# Antibody substitutions against a RelE/StbE family toxin

The target was a bacterial type II toxin-antitoxin system mRNA interferase toxin of the RelE/StbE family.

Target sequence: MTASFTLRFRKQYQKLSQEHKTKFDKQLTFLLANLRHPSLRAKKYDETNDIWQARVDDDYRFYFQIDGETYVLLSIIPHPK

Starting Fv, with heavy chain (HC) and light chain (LC) each numbered sequentially: VH: QVQLVQSGAEVKKPGASVKVSCKASGYSLSRTTIHWVRQAPGQGLEWIGEFETRIRTTNYNEKFKSKATMTVDTSTNTAYMELSSLRSEDTAVYYCASVQFLSPTEIEEYWGQGTLVTVSS VL: DIQMTQSPSSLSASVGDRVTITCSASSSINVAYWYQQKPGKAPKLLIYDTSKLESGVPSRFSGSGSGTDYTFTISSLQPEDIATYYCQQDTEDPATFGQGTKVEIK

The predicted pose of the binder on its target:
Amino acid sequence: MTASFTLRFRKQYQKLSQEHKTKFDKQLTFLLANLRHPSLRAKKYDETNDIWQARVDDDYRFYFQIDGETYVLLSIIPHPK
Amino acid sequence: QVQLVQSGAEVKKPGASVKVSCKASGYSLSRTTIHWVRQAPGQGLEWIGEFETRIRTTNYNEKFKSKATMTVDTSTNTAYMELSSLRSEDTAVYYCASVQFLSPTEIEEYWGQGTLVTVSS
Amino acid sequence: DIQMTQSPSSLSASVGDRVTITCSASSSINVAYWYQQKPGKAPKLLIYDTSKLESGVPSRFSGSGSGTDYTFTISSLQPEDIATYYCQQDTEDPATFGQGTKVEIK
């Protein structure tokens, strides 16, 4: 599997602390290796648009679509409490 | 070989429209963000807007929102920008650039050669 | 809009000199980008995310900075470095460029 990133995702990523950037980078390696990696807690978030949600940590989630062998990273935002 | 090739120079009268093309070779625009930038003679660079090809969303500089229309045809691997209601101050070289994000921190960016649009009465 | 102010507007230096260009943003930005534009050519991205070199860019080019103050450096100026250099921000829409710095060899 490969990844591609939208501009929206990249701008949101740039606003993250270095700690959260490092955590996301680790989660991305898990995603590329195995969608079912337990740390990701990956699940379908929007059935209509086929958007998935996965975990960065308690504070942040990221959202993606699966297009063939490519994960399209759409956004990375705080998790609502 | 990887390149972006833009359409040729245009001379227009005030009030006319122009459509500039930007064709990619050696890679697909389908996973890229397309930027359009202009440079008036002897001046600096001005961002017009961007097109996120994967999700087909646009983001225009408010200054250009009523003047520019950006599209991408993935089947021909060509980006377009149409400028309407041309005025003499729209005389500039117009560049397209494609940006692909290889990771959150790695980018690959290619520029077209530029298209001179001259608007004169 | 975030205004990007470059300094100096032009400079002339000898081959081998260290060249420094600064860029000041009117409000805090996340990262800066640096472009090189040779006469009659499209801009070329040299530095992205403040300090990262684009593929194929020589290591004599570097960038640093944070907040509102960013610096671009050529450690040893070469004849092929004659160009105008621009900083850019894309933290807030619209993306904006500095006014440019023209670099010449004396």

All structures and binding effects described here were predicted by computation, and none was measured.

## HC Val99 to Ile and HC Phe101 to Tyr

Predicted binding was essentially unchanged by this CDR-H3 pair, and the starting design remained the current lead. HC position 99 made no steady contact with either side chain. HC Tyr101 lay against target Phe5, Thr6, Leu7 and Arg10 just as Phe had, suggesting that the added hydroxyl contributed little.

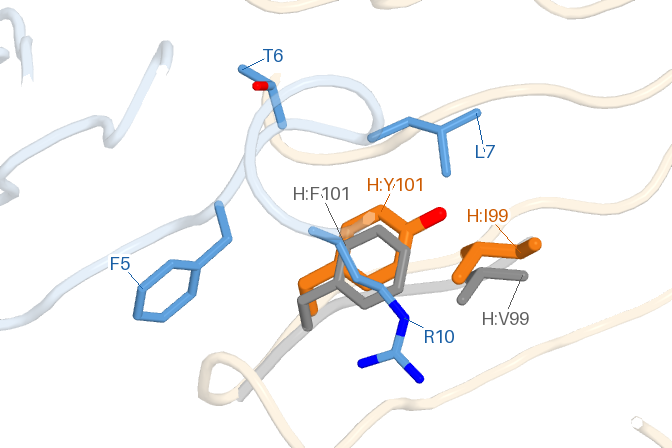
HC Val99 to Ile and Phe101 to Tyr with target Phe5, Thr6, Leu7 and Arg10; old side chains are gray, new ones orange and target residues blue. Only one of the repeated predictions is pictured each time, with dashes for its possible hydrogen bonds; the text goes by what most predictions agree on, which may be fewer bonds.

## HC Thr33 to Leu

This CDR-H1 substitution was predicted to improve binding, and the mutant became the current lead. Both side chains touched Leu7 on a target helix, but the larger, nonpolar Leu probably complemented it better. Elsewhere, HC Arg54 gained a hydrogen bond to target Ser4, HC Ile55 met target Thr6, and LC Asp90 formed a backbone hydrogen bond with target Lys11, which lost its salt bridge to LC Asp93.

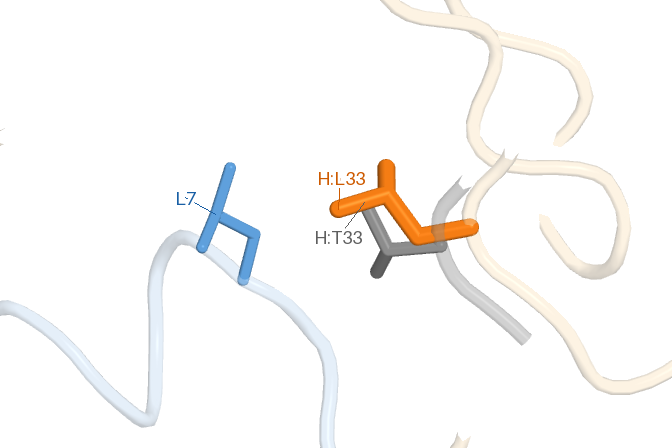
HC Thr33 to Leu beside target Leu7.

## HC Glu52 to Asp and HC Arg54 to Lys

The double CDR-H2 mutant was a far poorer predicted binder and could not be placed reliably on the target. In the current lead, HC Glu52 touched target Thr6 and hydrogen-bonded to the Leu7 backbone. HC Arg54 bonded to target Ser4, paired with Asp67 and rested on Val72. Both substitutions preserved charge, so reach and hydrogen-bond geometry may have mattered.

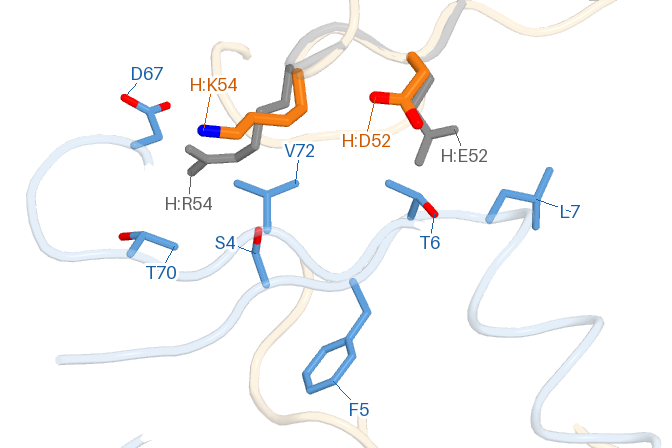
HC Glu52 to Asp and Arg54 to Lys, overlaid on the earlier pose near target Ser4, Thr6, Leu7, Asp67 and Val72.

## HC Leu33 to Asn, LC Ser51 to Asn and LC Glu54 to Gln

This mutant underperformed in silico and was set aside. HC Asn33 only grazed target Leu7, while neither CDR-L2 position had a steady contact before or after. Weaker nonpolar packing was the likeliest cause, and gains elsewhere, including a restored salt bridge between LC Asp93 and target Lys11, did not compensate.

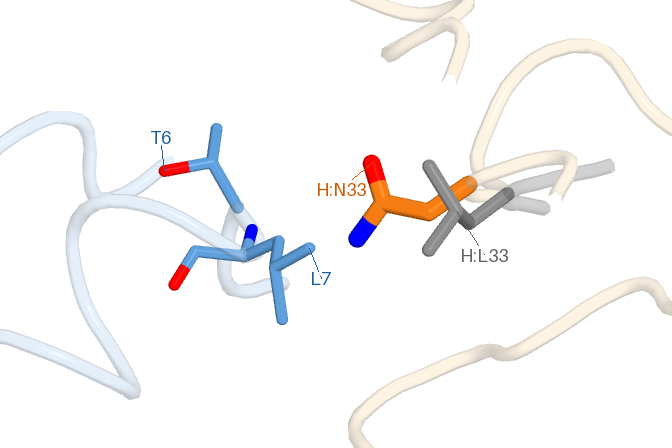
HC Leu33 to Asn beside target Thr6 and Leu7.

## HC Leu102 to Ser and LC Asp93 to Pro

These substitutions left predicted binding about the same and were not kept. Both were peripheral: in CDR-H3, Ser brushed target Ala3 and Phe5 where Leu had brushed Phe5, and in CDR-L3, Pro gave up a faint contact with target Lys11. HC Arg31 gained a salt bridge to target Asp67 while HC Arg54 lost its bond to Ser4, so gains and losses may have balanced.

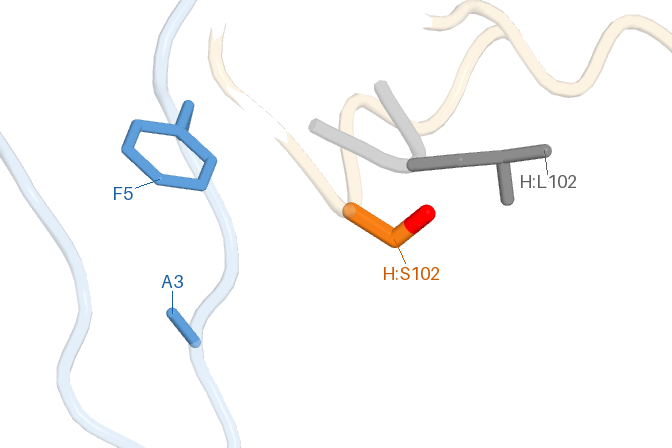
HC Leu102 to Ser near target Ala3 and Phe5.

## LC Val31 to Leu and LC Asp49 to Tyr

Predicted binding was sharply reduced, with no dependable pose, and the pair was rejected. LC Val31 in CDR-L1 had rested against target Gln14, while LC Asp49 in CDR-L2 had hydrogen-bonded to Gln14 and formed a salt bridge with Arg10. Tyr could not supply that charge, and the bulkier side chains may also have crowded the helix.

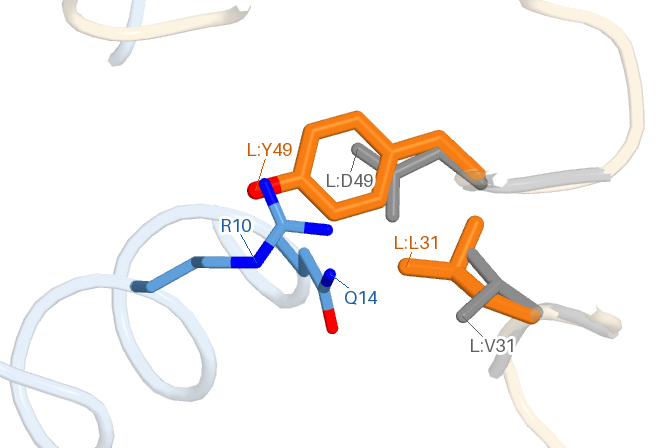
LC Val31 to Leu and Asp49 to Tyr, overlaid on the earlier pose near target Arg10 and Gln14.

## HC Arg31 to Asp

This CDR-H1 charge reversal was predicted to impair binding severely and was not adopted. No convincing complex emerged. HC Arg31 had made no steady target contact in the current lead, so the contacts did not explain the result.

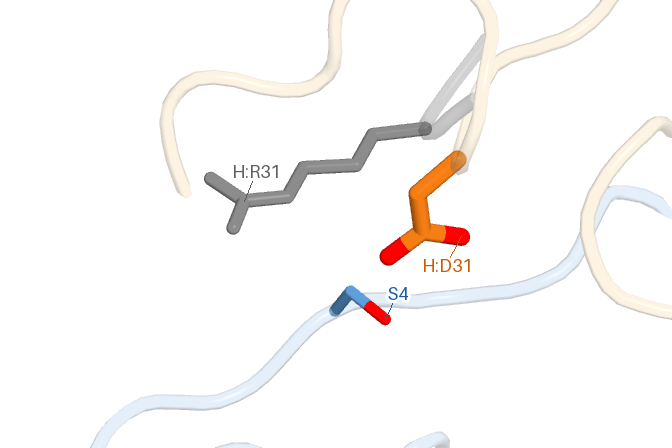
HC Arg31 to Asp, overlaid on the earlier pose near target Ser4.

## HC Leu33 to Phe

With Phe here, predicted binding was effectively unchanged, and Leu stayed. The ring covered target Leu7 as Leu had, suggesting that either hydrophobic side chain would serve. New bonds from LC Tyr33 to target Gln14 and LC Asp93 to target Lys11 brought no net advantage.

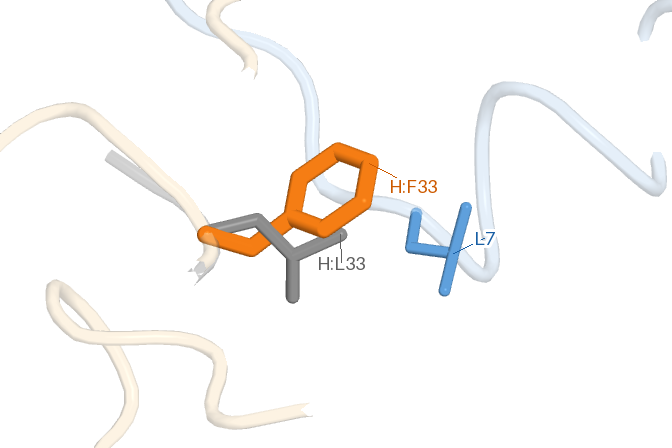
HC Leu33 to Phe beside target Leu7.

## HC Glu50 to Leu and LC Thr91 to Asp

This mutant outperformed the current lead by a wide margin in silico and replaced it. The contacts revealed little: HC Leu50 in CDR-H2 only skimmed target Leu7, as Glu had, and LC Asp91 in CDR-L3 gained a marginal contact with target Lys15. Removing a charge beside a hydrophobic residue and adding an acid near a lysine could each have helped, but their effects were not separated.

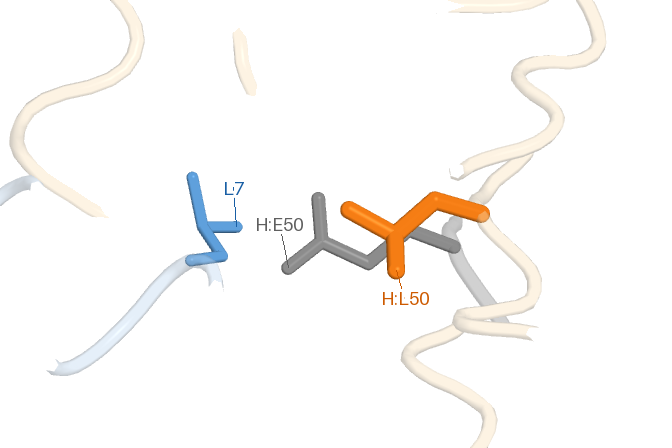
HC Glu50 to Leu near target Leu7.

## HC Arg31 to Asp, HC Ile55 to Met and LC Asp90 to Tyr

The triple mutant was a better predicted binder and became the current lead. HC Asp31 hydrogen-bonded to target Ser4, where Arg had lacked a steady partner. In CDR-H2, the longer HC Met55 kept the contact with target Thr6 and reached Leu74. In CDR-L3, LC Tyr90 retained the backbone hydrogen bond with target Lys11 and added packing against Leu7 and Lys11.

HC Leu50 also settled against target Leu7, and HC Pro104 against Phe24 and Leu28. Broader nonpolar coverage plausibly helped, though no single substitution could be credited. HC Asp31 had fared very poorly alone in an earlier background, so its effect apparently depended on context.

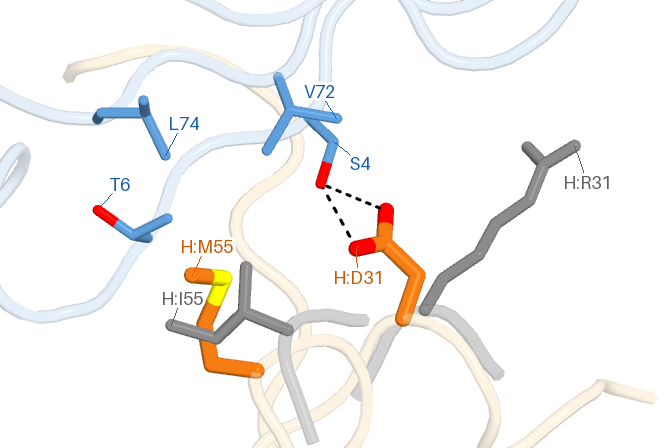
HC Arg31 to Asp and Ile55 to Met with target Ser4, Thr6, Val72 and Leu74.

## HC Asp31 to Asn and LC Asn30 to Asp

Predicted binding was reduced, and neither substitution was retained. LC Asp30 in CDR-L1 turned a faint contact with target Lys15 into a salt bridge. However, HC Asn31 and HC Arg54 no longer hydrogen-bonded to target Ser4, nor LC Tyr33 to target Gln14. Those losses seemed to outweigh the new ion pair.

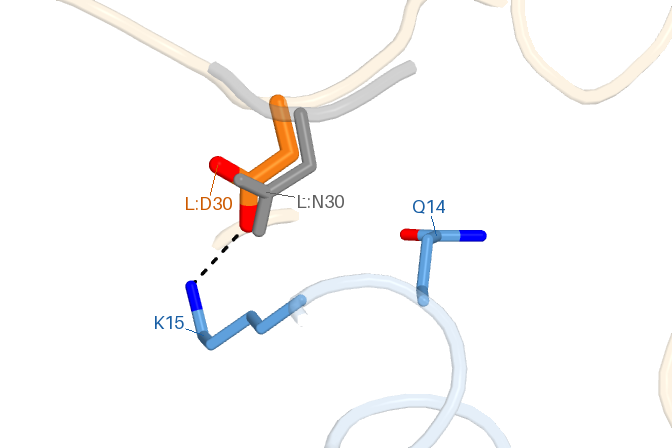
LC Asn30 to Asp beside target Gln14 and Lys15.

## HC Leu50 to Asn, HC Pro104 to Tyr and HC Thr105 to Leu

This combination was predicted to impair binding and was dropped. In CDR-H3, HC Tyr104 kept Pro's contacts with target Phe5, Tyr13, Phe24 and Leu28, adding a hydrogen bond to Asp25 and a backbone one with Arg10. HC Leu105 met target Tyr13 as Thr had. Yet polar HC Asn50 scarcely reached target Leu7, and HC Phe101 lost target Thr6, either of which may have been costly.

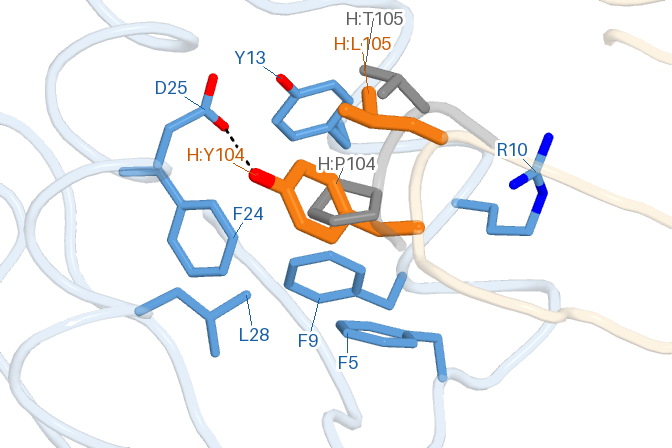
HC Pro104 to Tyr and Thr105 to Leu with target Phe5, Arg10, Tyr13, Phe24, Asp25 and Leu28.

## HC Pro104 to Tyr and LC Asp49 to Glu

The mutant was a poorer predicted binder, leaving the current lead in place. HC Tyr104 made the same added bonds, but HC Phe101 lost target Phe5 and Thr6, and HC Met55 lost Leu74. LC Glu49 still bonded to target Gln14 but forfeited the Arg10 salt bridge. The longer acid may have fitted less well, and replacing rigid Pro may have shifted CDR-H3.

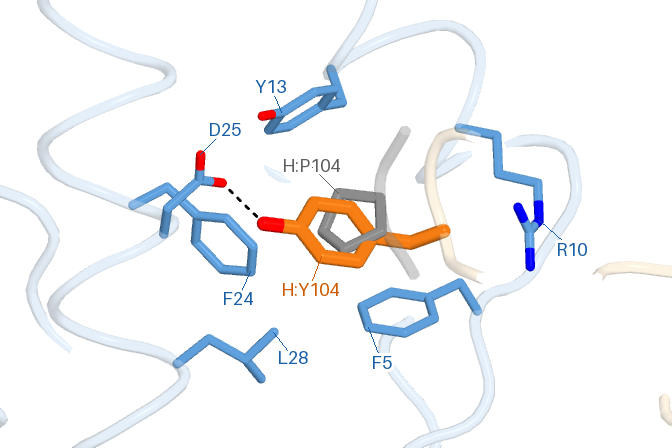
HC Pro104 to Tyr with target Phe5, Arg10, Tyr13, Phe24, Asp25 and Leu28.

## HC Ile107 to Trp

Trp at this CDR-H3 position underperformed in silico, so Ile was kept. Both lay against target Arg10, but HC Phe101 again lost target Thr6. The bulky indole may have displaced its loop without finding a new partner.

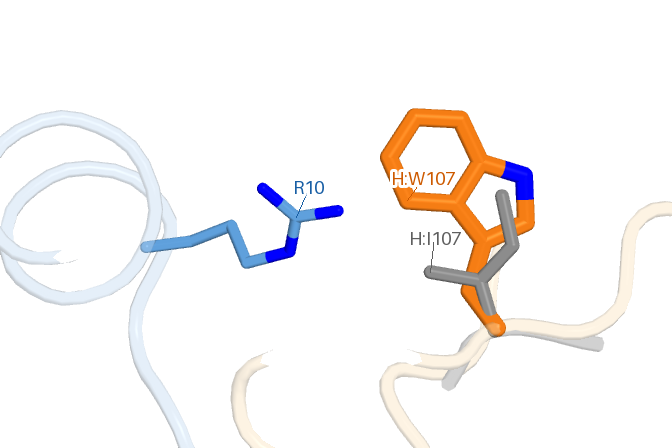
HC Ile107 to Trp beside target Arg10.

## HC Leu33 to Tyr

Predicted binding was reduced with Tyr, and Leu remained. HC Tyr33 kept the contact with target Leu7, added Thr6, and hydrogen-bonded to the backbone from Phe5 to Leu7, while HC Phe101 lost Thr6. Since Phe had been tolerated in an earlier background, the hydroxyl may have been at fault, being costly to bury or intruding on HC Phe101.

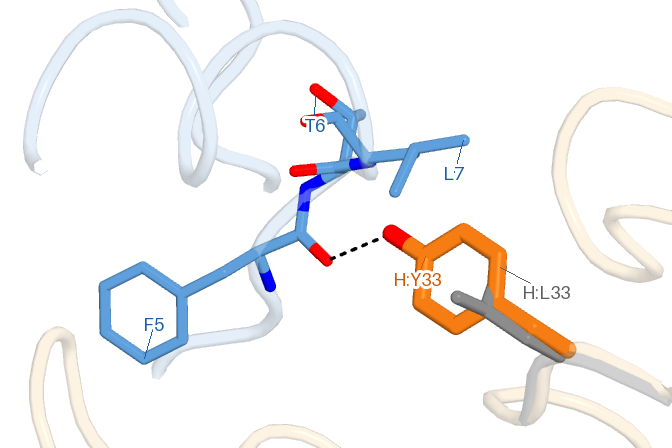
HC Leu33 to Tyr with target Phe5, Thr6 and Leu7.

## HC Arg54 to Lys, HC Leu102 to Gly and LC Tyr48 to Pro

Together these were predicted to impair binding and were not carried forward. HC Lys54 kept the salt bridge to target Asp67 but lost Ser4 and Val72. HC Gly102 remained peripheral, and framework LC Pro48 replaced a slight contact with target Arg10 with a backbone hydrogen bond. HC Asp31 lost target Ser4 and approached the like-charged Asp67. Arg's broad guanidinium group may have organized this region, although the accompanying substitutions could also have disturbed it.

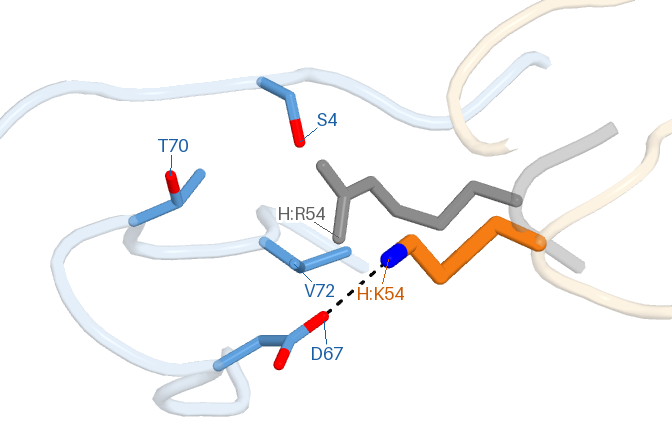
HC Arg54 to Lys with target Ser4, Asp67, Thr70 and Val72.

## What the target favored

The best design was a far better predicted binder than the start, with a confidently modelled interface. It carried HC Asp31, Leu33, Leu50 and Met55, and LC Tyr90 and Asp91.

Final sequence: VH: QVQLVQSGAEVKKPGASVKVSCKASGYSLSDTLIHWVRQAPGQGLEWIGLFETRMRTTNYNEKFKSKATMTVDTSTNTAYMELSSLRSEDTAVYYCASVQFLSPTEIEEYWGQGTLVTVSS VL: DIQMTQSPSSLSASVGDRVTITCSASSSINVAYWYQQKPGKAPKLLIYDTSKLESGVPSRFSGSGSGTDYTFTISSLQPEDIATYYCQQYDEDPATFGQGTKVEIK

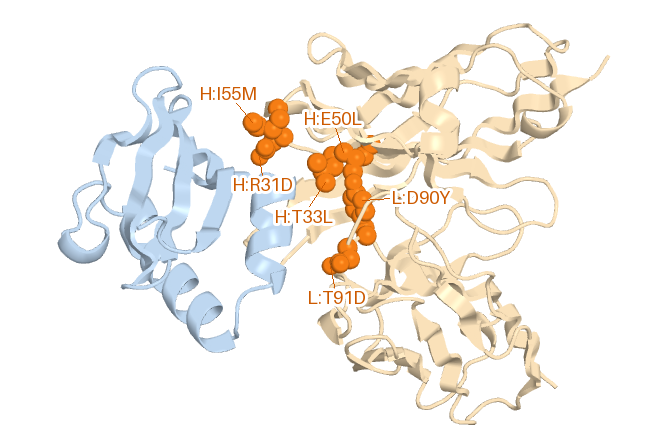
The final complex, with the target pale blue, the binder pale orange and side chains differing from the start as orange spheres.

The predictions favored hydrophobic cover for target Leu7, supplied by HC Leu33, Leu50 and Phe101 and LC Tyr90. HC Met55 extended this to target Leu74, and compact HC Pro104 to Phe5, Tyr13, Phe24 and Leu28. The favored polar partners were specific: HC Arg54 for target Ser4 and Asp67, HC Glu52 for the Leu7 backbone, and LC Asp49 for Arg10 and Gln14. HC Asp31 bonded to target Ser4, but was supported only in the later combination.

The predictions argued against Tyr at HC position 33 and Trp at 107. Less directly, they disfavored Asn beside target Leu7, Tyr at HC position 104, and even charge-preserving replacements of HC Glu52, HC Arg54 or LC Asp49. Added hydrogen bonds and salt bridges were generally not favored when established contacts were lost with them.